# Editing a helical minibinder against phosphoribosylaminoimidazole synthetase

The target was a phosphoribosylaminoimidazole synthetase from Bacillota, or possibly one domain of it. Its binding site ran from a group of strands, across loops, to a helix at the end of the chain.

Target sequence: MRVKCIAINGQGLNKFTLNNLGDAVKSEYPLKKNVVYTIYGQHIYKNVLSYLIIGTYESLPSWYPAELFEVVDYQVYLEWYYSYEPSSVISALWGYKEMVLTENHHDDLIERTDEAIEVFLKRKKEIDEFIEYT

Starting 66-residue binder: QFKTPEERQAIVAQVQALGKRLVEAAKAVDKEKAGALHDQIMAVNKPLIEDFYKQKEAEAKAEKGQ

Co-folded model of the target and the binder:
């Protein structure tokens, strides 16, 4: 799936998202408006949908509220996995195998461990090549 | 694996349509519907994924033959 950035100001998010994300909301996200980004995962965290994206000024991915974007390509790239855990603060998670099925990978990627970065970069390369194939 | 480009494009179009419905369910936080749509997408997308990996394997063999 690919998305176009339509906003970079966190103050413009709806009140539900602002309330649920709280201090995680940024006044300015490291994105460019009208740029198309590839998503490498999705999650629902505190009932807010977010996308895993490498922003314009980043070399590694971060989680961004889906409200910042418009979907421009609905394709699902390669084998994605899905978990649904209604009692968890991360109540839904989609992505490549290790994102969903490897217990610590989601959090380890946020923490930038060497192992999580290596796994992410391998899956990123496969996804990017599949996008060109389609 | 595909006989014609139209056969491949029919799968792509079907995945795009299901993907749009998945995006709508996810935005609505309808996690059960999103899960059901995810399962449908993976079943439809399977031949496309298999063809991709077959082409990647063929490209790797051609590079080794150089």
């Amino acid at each position: 799936m690919r998305v176009k950035c339509i906003a970079i100001n966190g103050q413009g998010l709806n009140k539900f998202t602002l309330n649920n994300l709280g201090d995680a909301v940024k006044s300015e996200y490291p994105l460019k408006k009208n740029v198309v980004y590839t998503i490498y995962g999705q999650h629902i965290y505190k009932n807010v949908l977010s996308y895993l994206i490498i922003g314009t000024y980043e070399s590694l991915p971060s989680w961004y509220p889906a409200e910042l974007f418009e979907v421009v390509d609905y394709q699902v790239y390669l084998e994605w996995y899905y978990s649904y855990e209604p009692s968890s603060v991360i109540s839904a998670l989609w992505g490549y195998k290790e994102m969903v099925l490897t217990e610590n990978h989601h959090d380890d990627l946020i923490e930038r461990t060497d192992e999580a970065i290596e796994v992410f970069l391998k899956r990123k390369k496969e996804i990017d090549e599949f996008i060109e194939y389609t | 694996q595909f006989k014609t480009p139209e056969e491949r494009q029919a799968i792509v179009a079907q995945v795009q349509a299901l993907g749009k419905r998945l995006v709508e369910a996810a935005k609505a936080v309808d996690k059960e519907k999103a899960g059901a749509l995810h399962d449908q997408i993976m079943a439809v997308n399977k031949p496309l994924i298999e063809d991709f990996y077959k082409q990647k394997e063929a490209e790797a063999k051609a590079e080794k033959g150089q």

The binder laid two helices over a surface rich in aromatic residues, from target Tyr82, Tyr84 and Trp94 in the strands to Phe130 and Tyr133 in the helix. All structures here were computed, and every effect on binding is a prediction rather than a measurement. Each mutant was compared with the parent, the best design up to that point.

## F52Y

F52Y was predicted to be harmless but brought no gain, so the parent was kept. In the binder's second helix, tyrosine lay against target Leu78, Glu129, Phe130 and Tyr133 just as phenylalanine had, and its hydroxyl found no hydrogen-bond partner on the target.

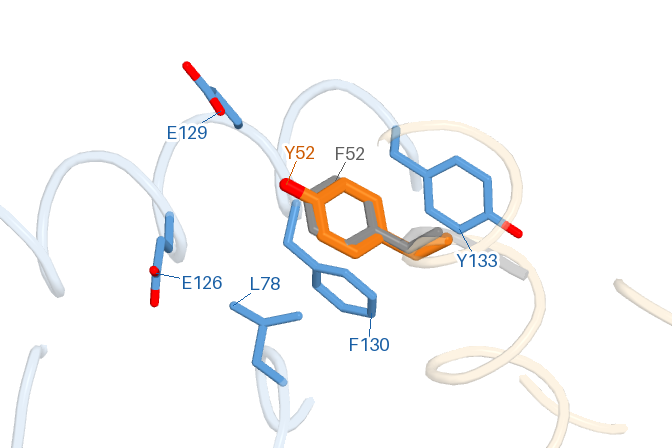
F52Y, with the old side chain gray, the new one orange, and target residues including Leu78, Phe130 and Tyr133 blue. In every panel, a dashed line is a polar contact in that particular model; the description keeps to bonds found in a majority of the models.

## L22F

The L22F mutant was predicted to bind more tightly and became the parent. Leu22, in the binder's first helix, had only grazed target Trp94, whereas phenylalanine settled against Gln42, Trp80 and Trp94. The larger, flat ring probably filled space beside the tryptophans that leucine had left open.

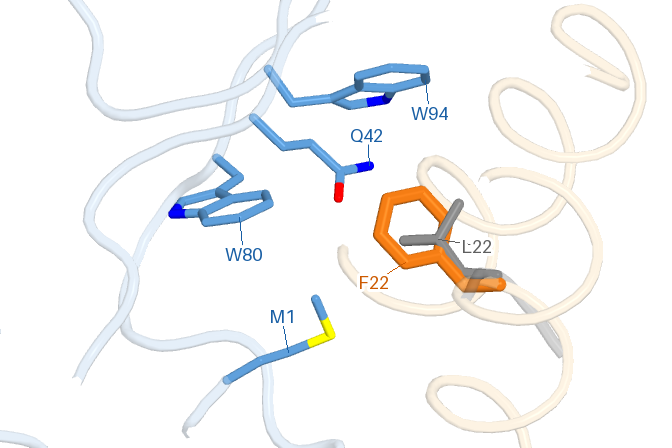
L22F beside target Gln42, Trp80 and Trp94.

## K31L

K31L left predicted affinity about the same and was not adopted. Near the start of the binder's second helix, Lys31 had hydrogen-bonded to target Asn47 and Ser91 and touched Ile44, Tyr84 and Ala92. Leucine rested on Tyr84 and made a backbone hydrogen bond to it. New contacts nearby, such as binder Val29 with target Asn47, may have offset the losses.

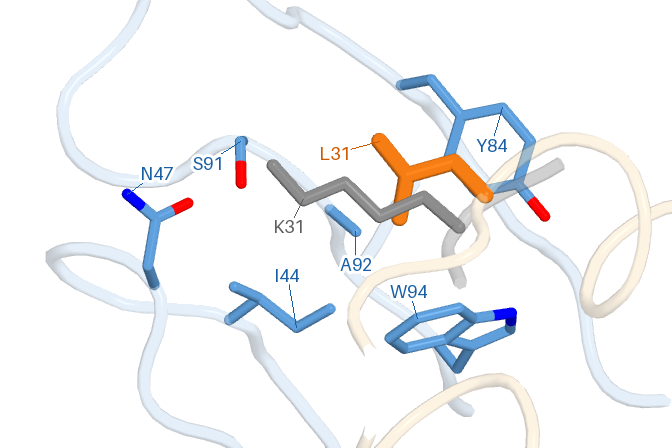
K31L among target Ile44, Asn47, Tyr84 and Ser91.

## F22Y

F22Y was predicted to weaken binding, and the binder kept Phe22. Tyrosine gained a hydrogen bond to target Gln42 and still met Trp94, but lost Trp80. Binder Ala26 also parted from target Leu49. Accommodating a polar hydroxyl in this largely nonpolar spot probably cost more than the new bond returned.

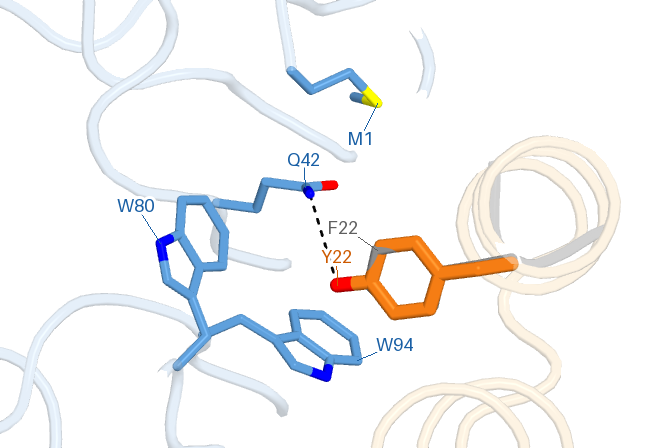
F22Y beside target Gln42, Trp80 and Trp94.

## A26N

Predicted affinity was lower with A26N, which was discarded. Ala26, in the binder's first helix, had sat against target Leu49, while asparagine only brushed Leu49 and Gln42. Binder Phe22 also lost target Trp80, suggesting that the larger side chain disturbed the surrounding fit.

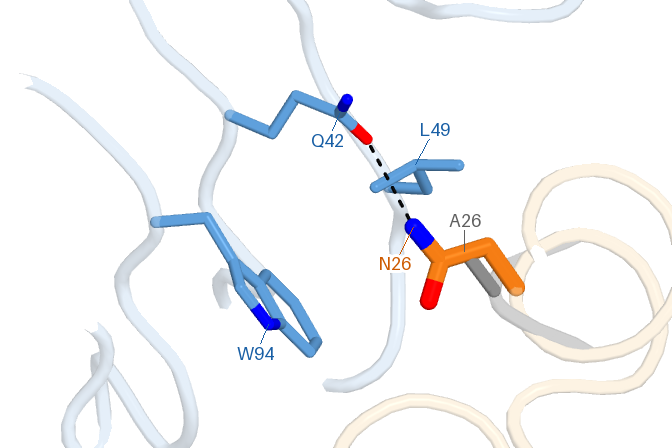
A26N near target Gln42, Leu49 and Trp94.

## F52H

F52H was predicted to be tolerated, without improving on the parent. Histidine gave up phenylalanine's contact with target Leu78 but retained Glu129, Phe130 and Tyr133. As with tyrosine, a flat ring against the target helix seemed sufficient.

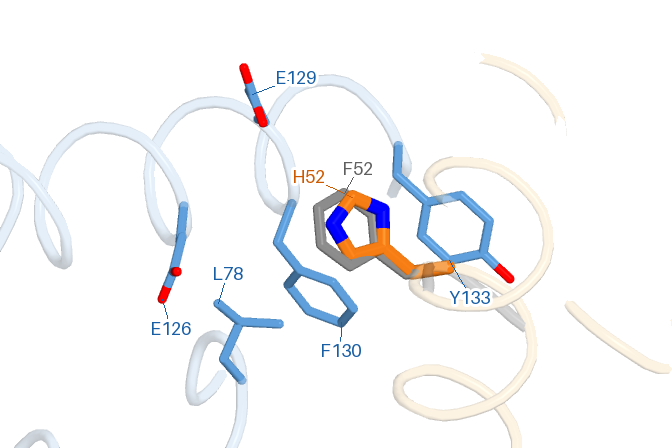
F52H with target Leu78, Glu129, Phe130 and Tyr133.

## D51M

D51M was predicted to be harmful and was dropped. Asp51, in the binder's second helix, had hydrogen-bonded to target Tyr133. Methionine touched that residue without replacing the bond, and binder Arg8 lost its own hydrogen bond to the Tyr133 backbone. The carboxylate may therefore have helped organize this end of the interface.

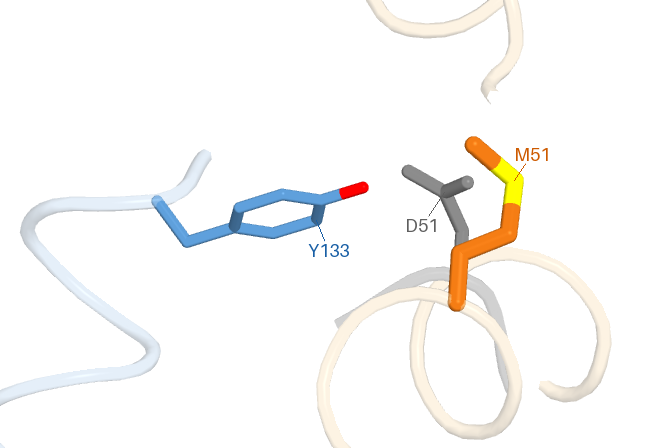
D51M beside target Tyr133.

## G35A

With G35A, predicted affinity was essentially unchanged, and the parent stood. Gly35, in the binder's second helix, had scarcely reached target Tyr82, and alanine's methyl group made firmer contact. Although alanine also generally suits helices better, no clear advantage followed.

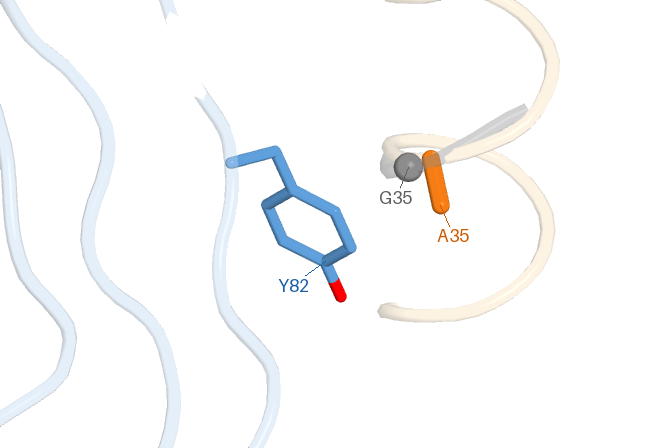
G35A beside target Tyr82.

## K3L

K3L was predicted to strengthen binding and joined L22F in the parent. Lys3, in the binder's opening loop, had made no lasting target contact, and leucine only skimmed target Tyr133. A nonpolar side chain might suit the edge of that ring, but so faint a contact did not explain the gain.

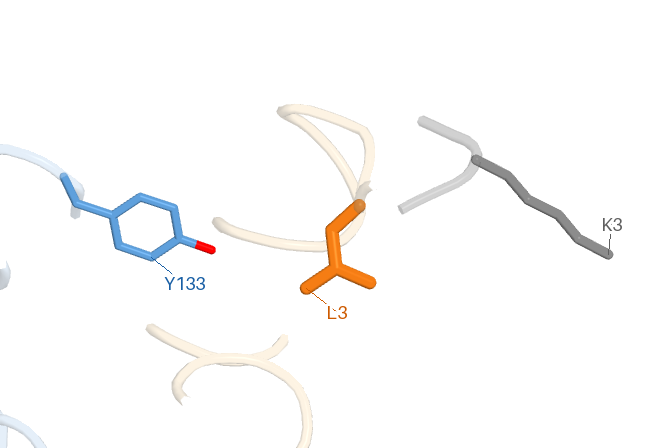
K3L near target Tyr133, with the old binder superimposed on the new pose.

## K31L in the K3L background

Tried on the new parent, K31L was again predicted to be harmless and was again left out. Leucine lost lysine's hydrogen bonds to target Asn47 and Ser91 and the backbone bond to Tyr82, and lay against Tyr84, Ala92 and Trp94. Nonpolar packing apparently made up for the polar contacts.

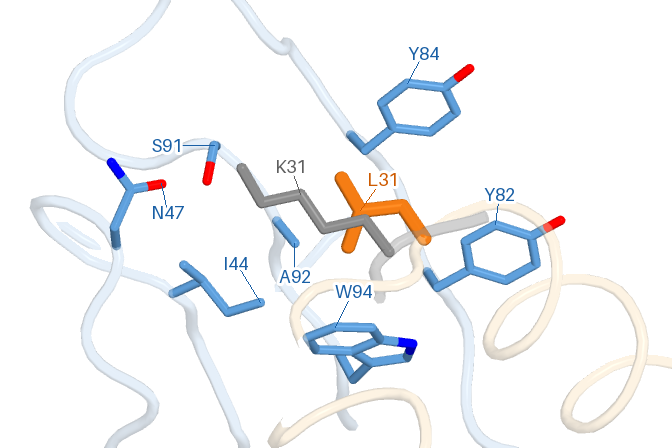
K31L among target Asn47, Tyr84, Ala92 and Trp94.

## A17P

A17P was predicted to be advantageous and was carried forward. Neither alanine nor proline at this position in the binder's first helix made steady contact with the target. Elsewhere, binder Lys27 reached target Leu49, binder Asn45 hydrogen-bonded to target Gln75, and binder Lys31 traded target Ile44 and Asn47 for a backbone bond to Tyr84. Proline usually disrupts helices, but here it may have bent or repositioned one usefully.

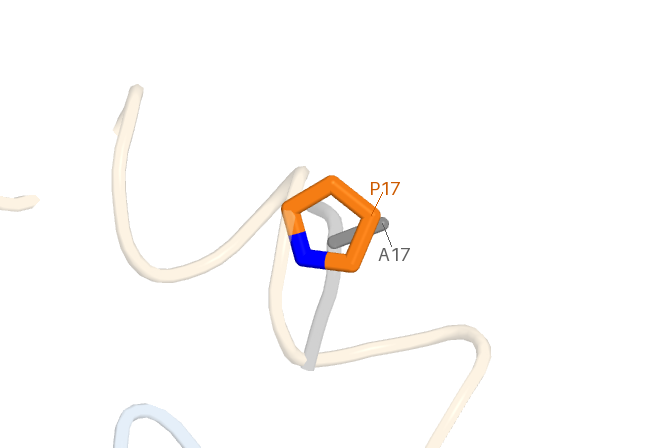
A17P, with no target residue close enough to be drawn.

## A26M

The A26M mutant was predicted to bind more weakly and was rejected. Methionine left alanine's partner, target Leu49, for Tyr84 and Trp94, with a backbone hydrogen bond to Tyr84, while binder Val29 lost target Ile44. Together with A26N, this suggested that extra bulk fitted poorly here, whether polar or nonpolar.

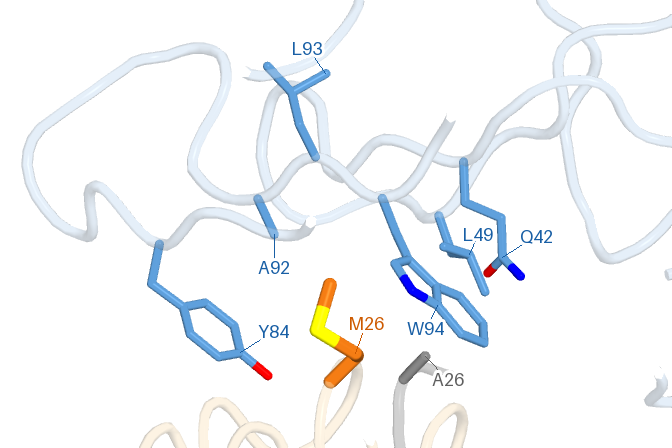
A26M among target Leu49, Tyr84 and Trp94.

## D39Y

D39Y made little difference to predicted affinity and was not retained. Asp39, in the binder's second helix, had hardly met target Tyr82, whereas tyrosine leaned on it. Other contacts came and went, including the loss of binder Val12 against target Thr134, perhaps cancelling any benefit.

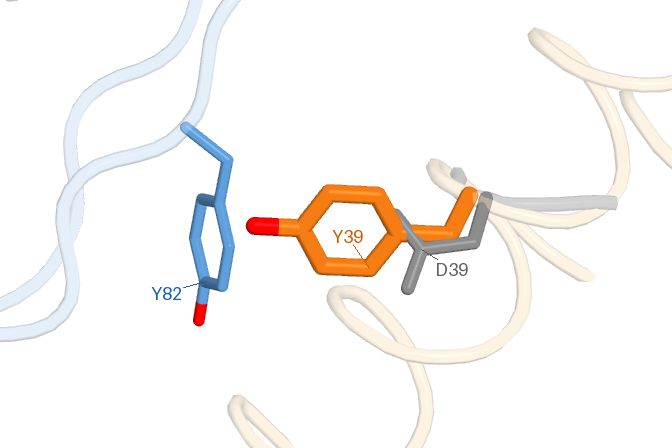
D39Y beside target Tyr82.

## K31P

K31P was predicted to be tolerated, and the parent stayed as it was. Proline kept lysine's packing against target Tyr84, lost Ser91, and made its backbone hydrogen bond to Tyr82 instead of Tyr84. Proline is often accepted near the start of a helix, and contact with Tyr84, shared by every variant here, may have been enough.

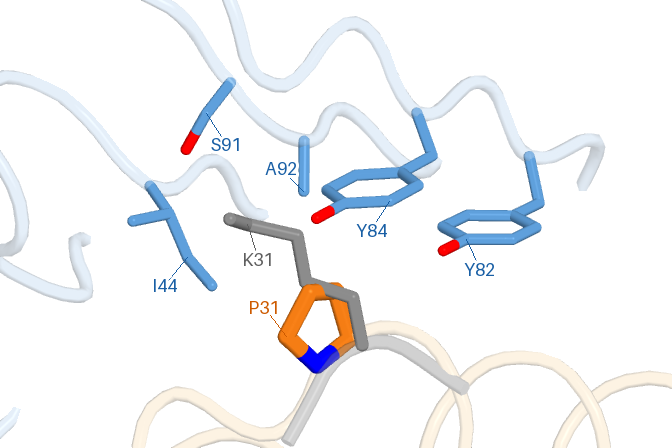
K31P near target Tyr82, Tyr84 and Ser91.

## R8Y

R8Y was predicted to be damaging and was set aside. From the binder's first helix, Arg8 had hydrogen-bonded to the backbone of target Tyr133. Tyrosine also bonded to Tyr133 and added contact with Thr134, but the bond to the backbone was gone, and binder Val12 lost target Thr134. Arginine's long, flexible side chain was probably better suited to reaching that backbone.

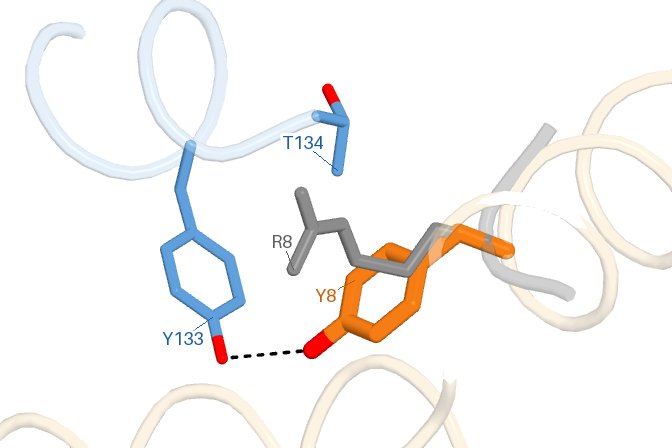
R8Y beside target Tyr133 and Thr134.

## D51E

For D51E, predicted affinity was lower, so the binder kept Asp51. Glutamate preserved the charge and the hydrogen bond to target Tyr133, yet binder Leu48 lost its backbone bond to that residue and binder Val12 parted from target Thr134. Read alongside D51M, this implied that aspartate's short reach mattered, since both longer side chains disturbed neighboring contacts.

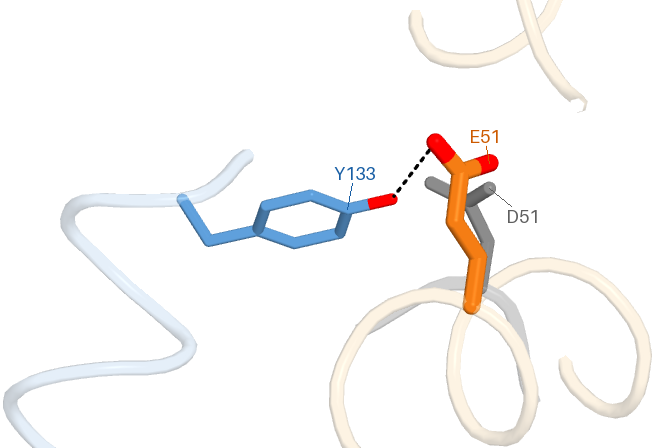
D51E beside target Tyr133.

## Y53F

Y53F was predicted to be neutral and was not taken up. In the binder's second helix, phenylalanine covered target Leu78 as tyrosine had, so the hydroxyl appeared dispensable.

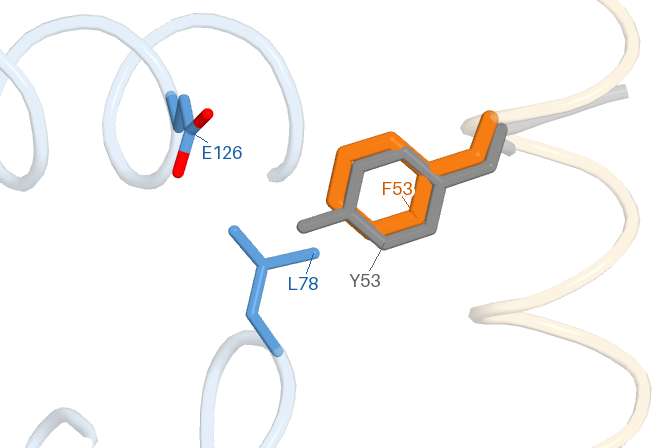
Y53F near target Leu78 and Glu126.

## The design with K3L, A17P and L22F

The best design carried K3L, A17P and L22F. It was predicted to bind far more tightly than the starting binder, and its interface was modeled with confidence.

Final sequence: QFLTPEERQAIVAQVQPLGKRFVEAAKAVDKEKAGALHDQIMAVNKPLIEDFYKQKEAEAKAEKGQ

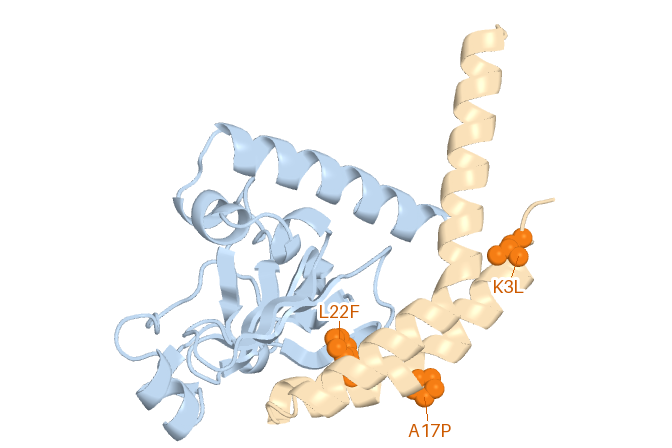
The final complex, with the target pale blue, the binder pale orange, and the side chains changed by K3L, A17P and L22F as orange spheres.

## What the predictions favored

Near the target's strands, the predictions favored a nonpolar aromatic ring at binder position 22, against target Trp80 and Trp94, and a small alanine at 26, against target Leu49. Around target Tyr133, they favored precise polar contacts from binder Arg8 and Asp51. Binder Leu3 and Pro17 were also preferred, although direct contacts accounted for neither. Binder Gln16, His38 and Asn45 hydrogen-bonded across the target stretch from Asp73 to Trp80, but were never varied.

Other binder positions were more permissive. Position 52 accepted each ring tried, 53 did not need its hydroxyl, 31 took leucine or proline, and extra packing from 35 or 39 earned nothing clear. The edits to avoid, by these predictions, were a hydroxyl on the ring at 22, more bulk at 26, a longer side chain at 51, and tyrosine in place of Arg8.